Side-chain preferences of a minibinder against a bacteriocin immunity protein

The target was a bacterial bacteriocin immunity protein: MDFTKEEKLLNAISKVYNEATIDDYPDLKEKLFLYSKEISEGKSVGEVSMKLSSFLGRYILKHKFGLPKSLIELQEIVSKESQVYRLSLI

The starting binder was a 63-residue minibinder: MLSLAEEKRRLKAAFKRVFNGFIAYLRRLKARSPEAESSEELQRQIDAVKEALERDLRRIDAA

This is the structural model for those sequences.
């Protein structure tokens, strides 16, 4: 169990939840909750980060503008962890 | 360097922040709901999220 990696990911997610405009993006809020739940159920940060990175990449392209900095920060975290995880599979 | 107990406390706090954030969102939807059936469904979802949080906190304590 890697408490530090899990804590870092969950803190980044909670920053997005604290955005004043988050209620404009209910599908984002639901997905972030579902992936947080996967972490709590024992899925690895690498696996969850890979799924979340893919989702966020598509989400950011779809919305183009006005997305909060906290979401970009979350994408950076999950992209890095996803890359590390993918490399561990070779 | 942190003890195992402190690491568990920090992780539990992080889970609480996320789950309580989702509960707060569902409460706002419920407060804006014009129909009794929708309001009851949202309350059931709130209750389910609270139960899931309690289970997850117990799992962390047991780890």
């Amino acid at each position: 169990m890697d408490f530090t990696k899990e804590e870092k990911l969950l803190n980044a997610i909670s920053k997005v939840y604290n955005e004043a405009t988050i209620d404009d993006y209910p599908d984002l809020k639901e997905k972030l909750f579902l992936y947080s739940k996967e972490i709590s159920e024992g899925k690895s940060v690498g696996e969850v980060s890979m799924k979340l990175s893919s989702f966020l990449g598509r989400y950011i392209l779809k919305h183009k503008f006005g997305l909060p900095k906290s979401l970009i920060e979350l994408q950076e975290i999950v992209s890095k962890e996803s890359q590390v995880y993918r490399l561990s599979l070779i | 360097m942190l003890s195992l107990a402190e690491e568990k406390r920090r992780l539990k706090a992080a889970f609480k922040r996320v789950f309580n954030g989702f509960i707060a969102y569902l409460r706002r939807l419920k407060a804006r709901s014009p129909e009794a059936e929708s309001s009851e469904e949202l309350q059931r979802q709130i209750d389910a999220v609270k139960e899931a949080l309690e289970r997850d906190l117990r799992r962390i304590d047991a780890a």

The site was mostly helical. The binder's first helix ran from target Phe3, in the N-terminal loop, past Glu7 and Leu10 to Phe33, and reached Asp23 and Lys29 at the far end. Its second helix lay against target Phe33, Ser40 and Glu41. All structures and effects on binding described here were computed, not measured. Each design was made from, and compared with, the best one so far, called the reference, which at first was the starting binder.

The first edit, Phe19Leu, changed a residue in the binder's first helix that rested against target Phe33. The Phe19Leu variant was predicted to bind the target worse. It gave no reliable pose, so I could only infer that the smaller leucine was a poor substitute for one aromatic ring meeting another.

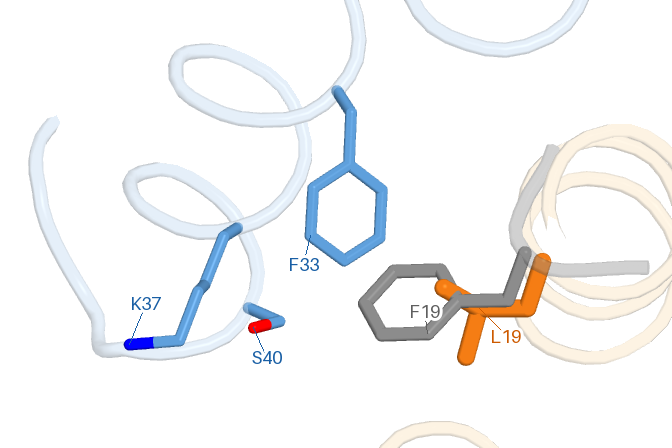
Binder Phe19Leu beside target Phe33, Lys37 and Ser40, with the old side chain in gray, the new one in orange and the target's residues in blue. In every panel, a dashed line is a polar contact in that particular model; the text goes by what most predictions agree on, which may be fewer bonds.

Lys8Trp put a large ring near the start of the same helix, where the lysine had touched target Phe3. Adding Lys8Trp to the binder was expected to make binding weaker. The new contacts could not be established, but a rigid indole may have been harder to accommodate than a flexible lysine, and the edit also removed a positive charge near an acidic stretch of the target.

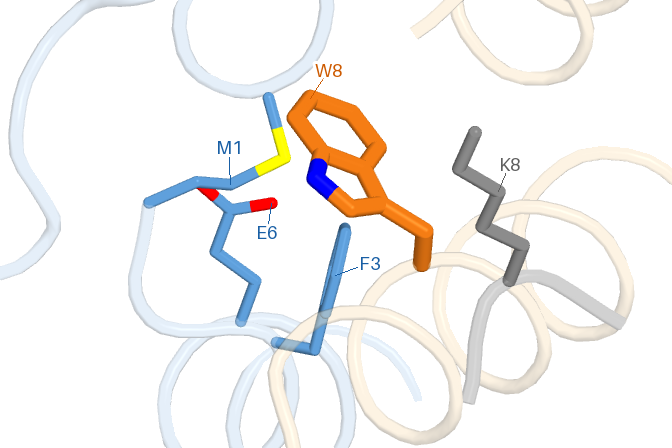
Binder Lys8Trp, overlaid on the reference pose, with target Met1, Phe3 and Glu6.

One turn earlier, Leu4Met altered another binder residue lying on target Phe3. Our model suggested that Leu4Met did not appreciably affect recognition of the target. The variant's placement was uncertain, though one medium-sized hydrophobic chain could plausibly stand in for another. The reference kept its leucine.

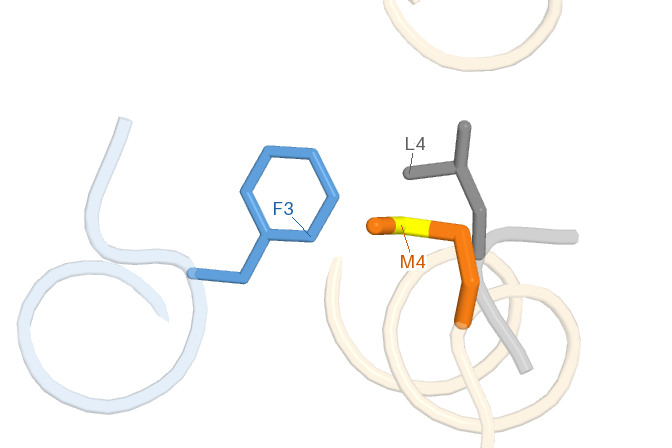
Binder Leu4Met next to target Phe3.

Arg28Phe replaced a binder arginine with mixed surroundings: it formed a salt bridge with target Asp23 but also sat near the like charge of target Lys29. The Arg28Phe variant bound worse in the prediction. There was no dependable structure to inspect, but phenylalanine cannot form a salt bridge, and that loss probably outweighed any relief from repulsion.

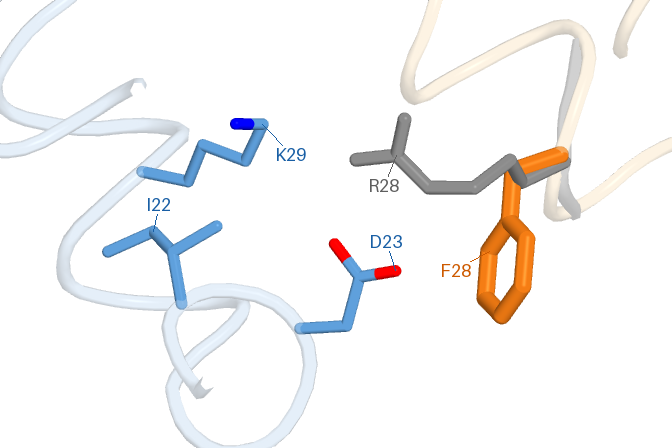
Binder Arg28Phe, overlaid on the reference pose, with target Ile22, Asp23 and Lys29.

On the binder's second helix, Val49Met lengthened a side chain that met target Phe33. Adding Val49Met was predicted to weaken binding. With the geometry unresolved, my guess was that the compact valine fitted beside the ring more easily than a long methionine.

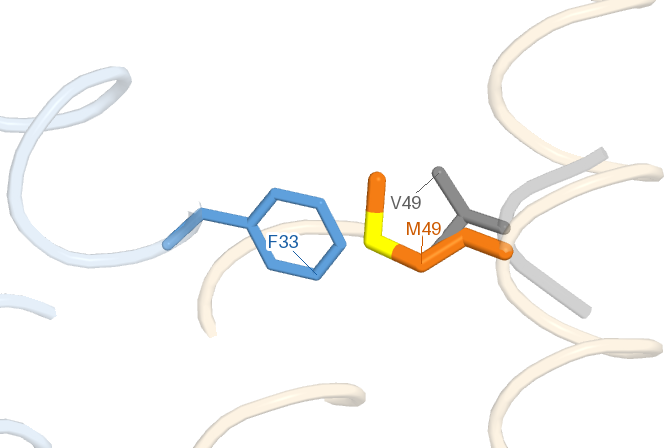
Binder Val49Met next to target Phe33.

Arg28Glu reversed the charge of the binder arginine that paired with target Asp23 and lay close to target Lys29. The model suggested that Arg28Glu hindered recognition. No trustworthy pose emerged. A glutamate might have attracted Lys29, but it would also have repelled Asp23, and the two edits at this position together implied that pairing with Asp23 mattered more.

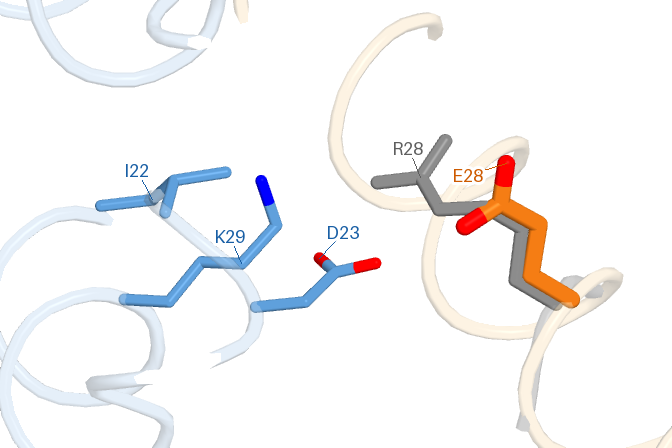
Binder Arg28Glu, overlaid on the reference pose, with target Ile22, Asp23 and Lys29.

Tyr25Asp exchanged a binder ring that lay against target Pro26 and Lys29 for a short acid. The Tyr25Asp variant was computed to bind less well. Its contacts were uncertain, but aspartate presumably could not replace the broad surface that tyrosine offered to the proline and to the lysine's hydrocarbon stem.

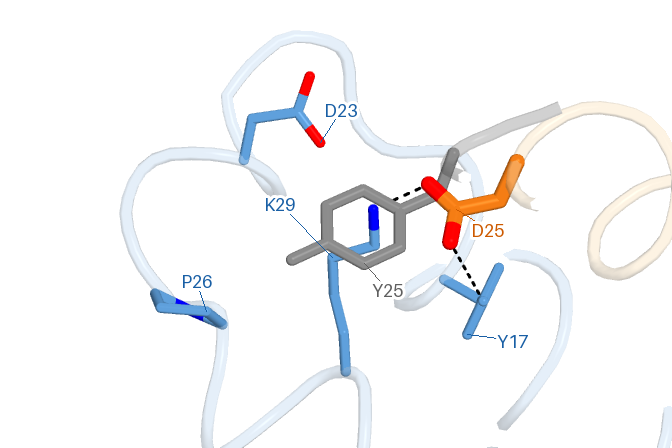
Binder Tyr25Asp among target Tyr17, Asp23, Pro26 and Lys29.

Phe15Val shrank a residue in the middle of the binder's first helix, where the ring had contacted target Leu10, Ile39 and Ser40. Adding Phe15Val was expected to make binding much tighter. The valine still touched Leu10 and Ser40 but no longer reached Ile39. Elsewhere, binder Arg10 gained a salt bridge with target Glu7 and binder Phe19 reached target Lys37, although binder Arg55 also came near that lysine's like charge and binder Val18 left target Ser14. The phenylalanine had probably been too bulky to let the rest of the helix settle. This design became the reference.

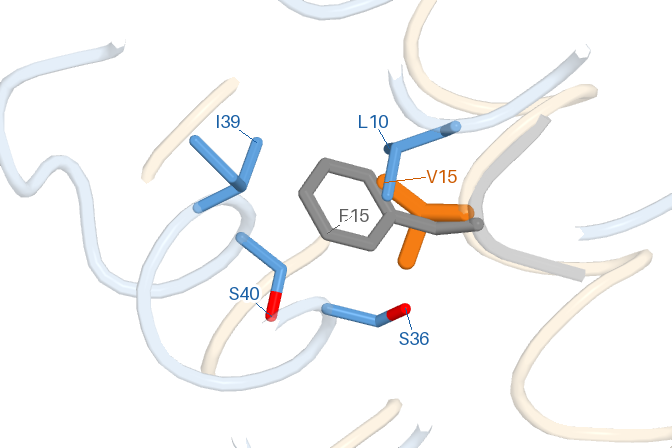
Binder Phe15Val among target Leu10, Ser36, Ile39 and Ser40.

With Val15 in place, Arg10Tyr replaced the binder arginine that lay along target Glu7 and paired with its charge. Our model suggested that Arg10Tyr greatly hindered recognition. The tyrosine only grazed Glu7, and binder Asp56 lost its contact with target Glu41. The likeliest cause was that a neutral ring supplied neither the arginine's salt bridge nor its close fit.

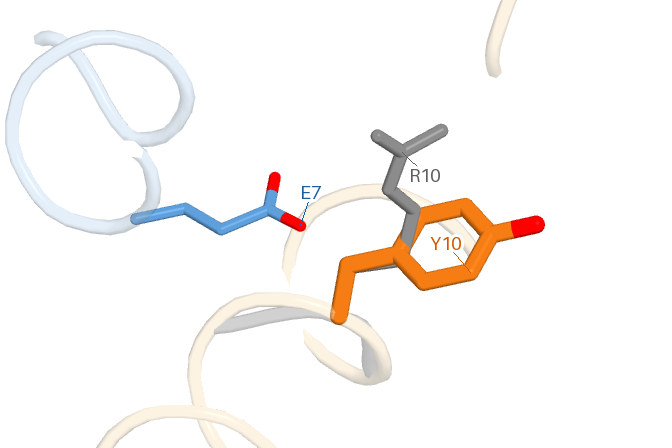
Binder Arg10Tyr next to target Glu7.

Ala63Tyr enlarged the binder's last residue, which sat in a loop and just brushed target Met1 and Phe3. The Ala63Tyr variant was predicted to bind about as well as the reference. The tyrosine made fuller contact with both residues, but packing between two potentially mobile chain ends may have been worth little. The edit was not kept.

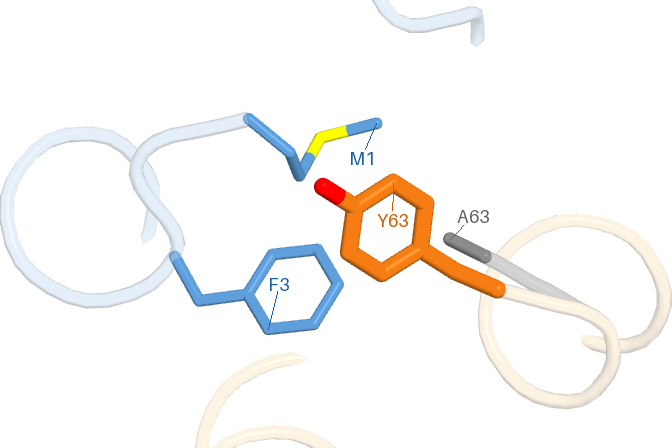
Binder Ala63Tyr beside target Met1 and Phe3.

Ala14His changed a first-helix binder residue whose methyl group sat against target Glu7 and Leu10. Adding Ala14His was expected to make binding far weaker. The variant could not be placed with confidence. Alanine often suits spots where helices approach closely, so I suspected there was no room for an imidazole ring.

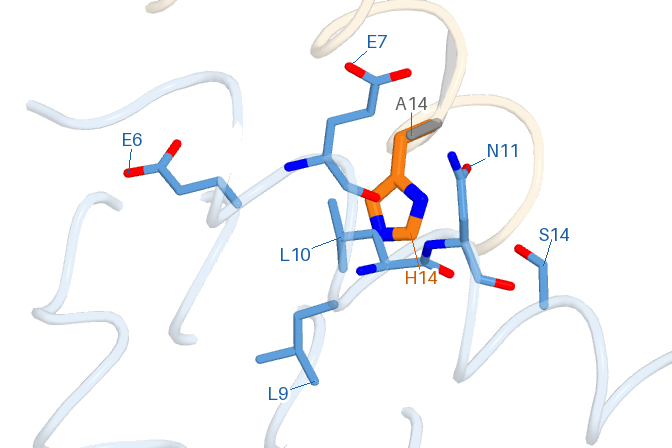
Binder Ala14His, overlaid on the reference pose, with target Glu6, Glu7, Leu9, Leu10, Asn11 and Ser14.

Phe19Met substituted a flexible chain for the binder ring that now touched target Phe33, Lys37 and Ser40. The model indicated that Phe19Met severely impaired recognition. Methionine retained Phe33 and Lys37 but missed Ser40, and binder Asp56 lost touch with target Glu41. Taken with the leucine result, this suggested that the position needed the flat, broad shape of a ring as well as hydrophobicity.

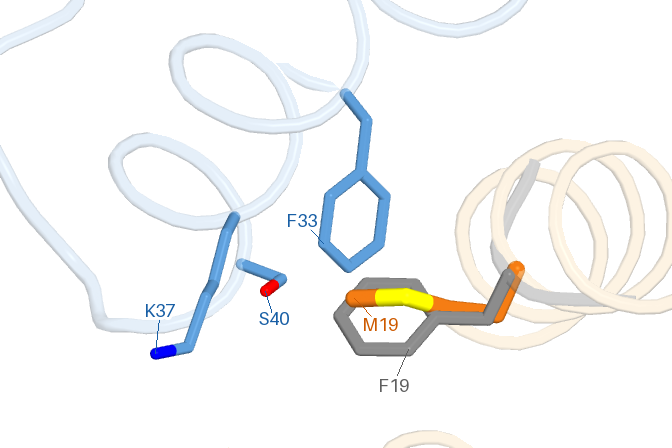
Binder Phe19Met beside target Phe33, Lys37 and Ser40.

In the binder's second helix, Asp56Leu removed a carboxylate that hydrogen-bonded to target Ser40, on a residue lying against both Ser40 and Glu41. The Asp56Leu variant was predicted to bind far worse. Leucine touched Ser40 without the hydrogen bond and no longer met Glu41. Binder Phe19 also lost target Ser40, and binder Phe22 lost target Lys29. Binder Arg55 was no longer close to target Lys37, but that evidently did not compensate. The hydrogen bond may have helped to seat both binder helices.

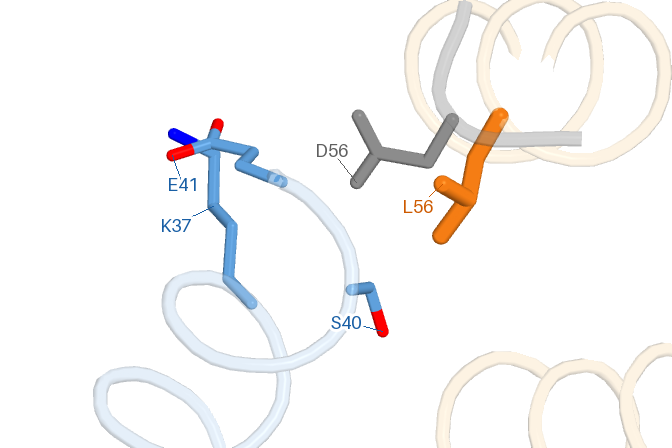
Binder Asp56Leu beside target Lys37, Ser40 and Glu41.

Arg10Lys kept the positive charge of the binder residue that packed and formed a salt bridge with target Glu7. Adding Arg10Lys was computed to weaken binding greatly. No reliable pose was available to explain it. Since tyrosine had also fared badly, I inferred that arginine's reach and its flat, hydrogen-bonding guanidinium group mattered beyond charge alone.

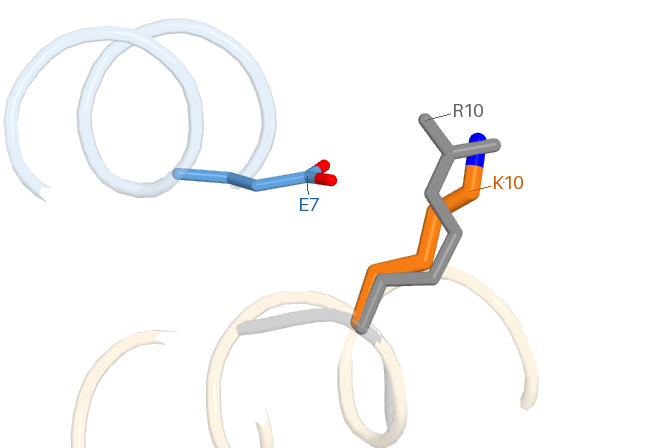
Binder Arg10Lys, overlaid on the reference pose, with target Glu7.

Glu7Lys reversed the charge of the binder's own Glu7, a first-helix residue resting on target Phe3. Our model suggested that Glu7Lys enhanced recognition of the target. The lysine rested on Phe3 too, so the contacts did not explain the gain. One possibility was a better long-range match to the target's acidic Asp2, Glu6 and Glu7. The edit joined Phe15Val in the reference.

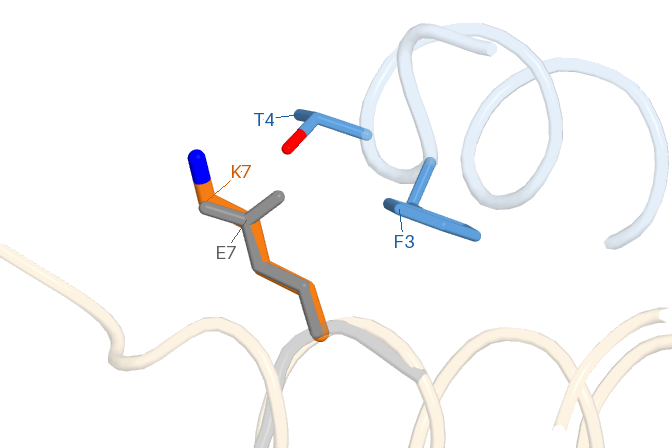
Binder Glu7Lys beside target Phe3 and Thr4.

Phe22Lys put a charged chain in place of a first-helix binder ring that contacted target Lys29, Glu30 and Phe33. The Phe22Lys variant was predicted to bind the target better. The lysine kept Phe33, gave up Lys29 and Glu30, and reached target Tyr17. Binder Arg17 gained a backbone hydrogen bond with target Asn18, while binder Val18 traded target Leu10 and Tyr17 for Ser14 and Phe33. Lysine's long stem and positive tip can both interact well with aromatic rings, which may have favored this arrangement. The edit was kept.

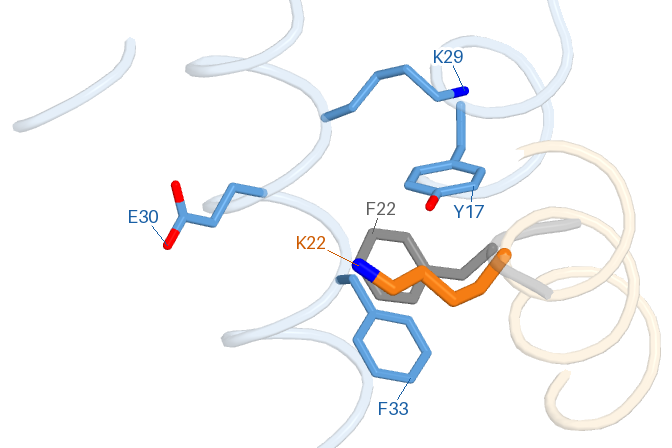
Binder Phe22Lys among target Tyr17, Lys29, Glu30 and Phe33.

The best design overall carried Phe15Val + Glu7Lys + Phe22Lys. Its interface was modelled with confidence, and it was predicted to bind far better than the starting binder.

Its sequence was: MLSLAEKKRRLKAAVKRVFNGKIAYLRRLKARSPEAESSEELQRQIDAVKEALERDLRRIDAA

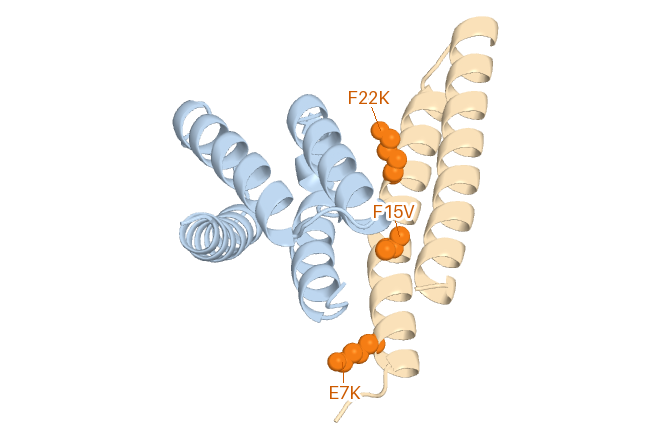
The whole final complex, with the target in pale blue, the binder in pale orange and the side chains that differ from the start as orange spheres.

For this target, the predictions favored small binder side chains facing target Leu10: alanine over histidine at 14, and valine over phenylalanine at 15. They favored aromatic rings at binder position 19, against target Phe33, Lys37 and Ser40, and at 25, beside target Lys29. Lysine was preferred at binder position 22, by target Tyr17 and Phe33, and at 7, near the target's acidic N-terminal stretch. The polar residues to keep were binder Arg10 against target Glu7 (although the final model showed packing there without the salt bridge), binder Arg28 paired with target Asp23, and binder Asp56 hydrogen-bonded to target Ser40. Edits at binder positions 4 and 63 made little predicted difference. The changes to avoid were extra bulk at binder positions 8, 14 and 49, loss of the rings at 19 and 25, and replacement of those polar residues, even by an edit as mild as Arg10Lys.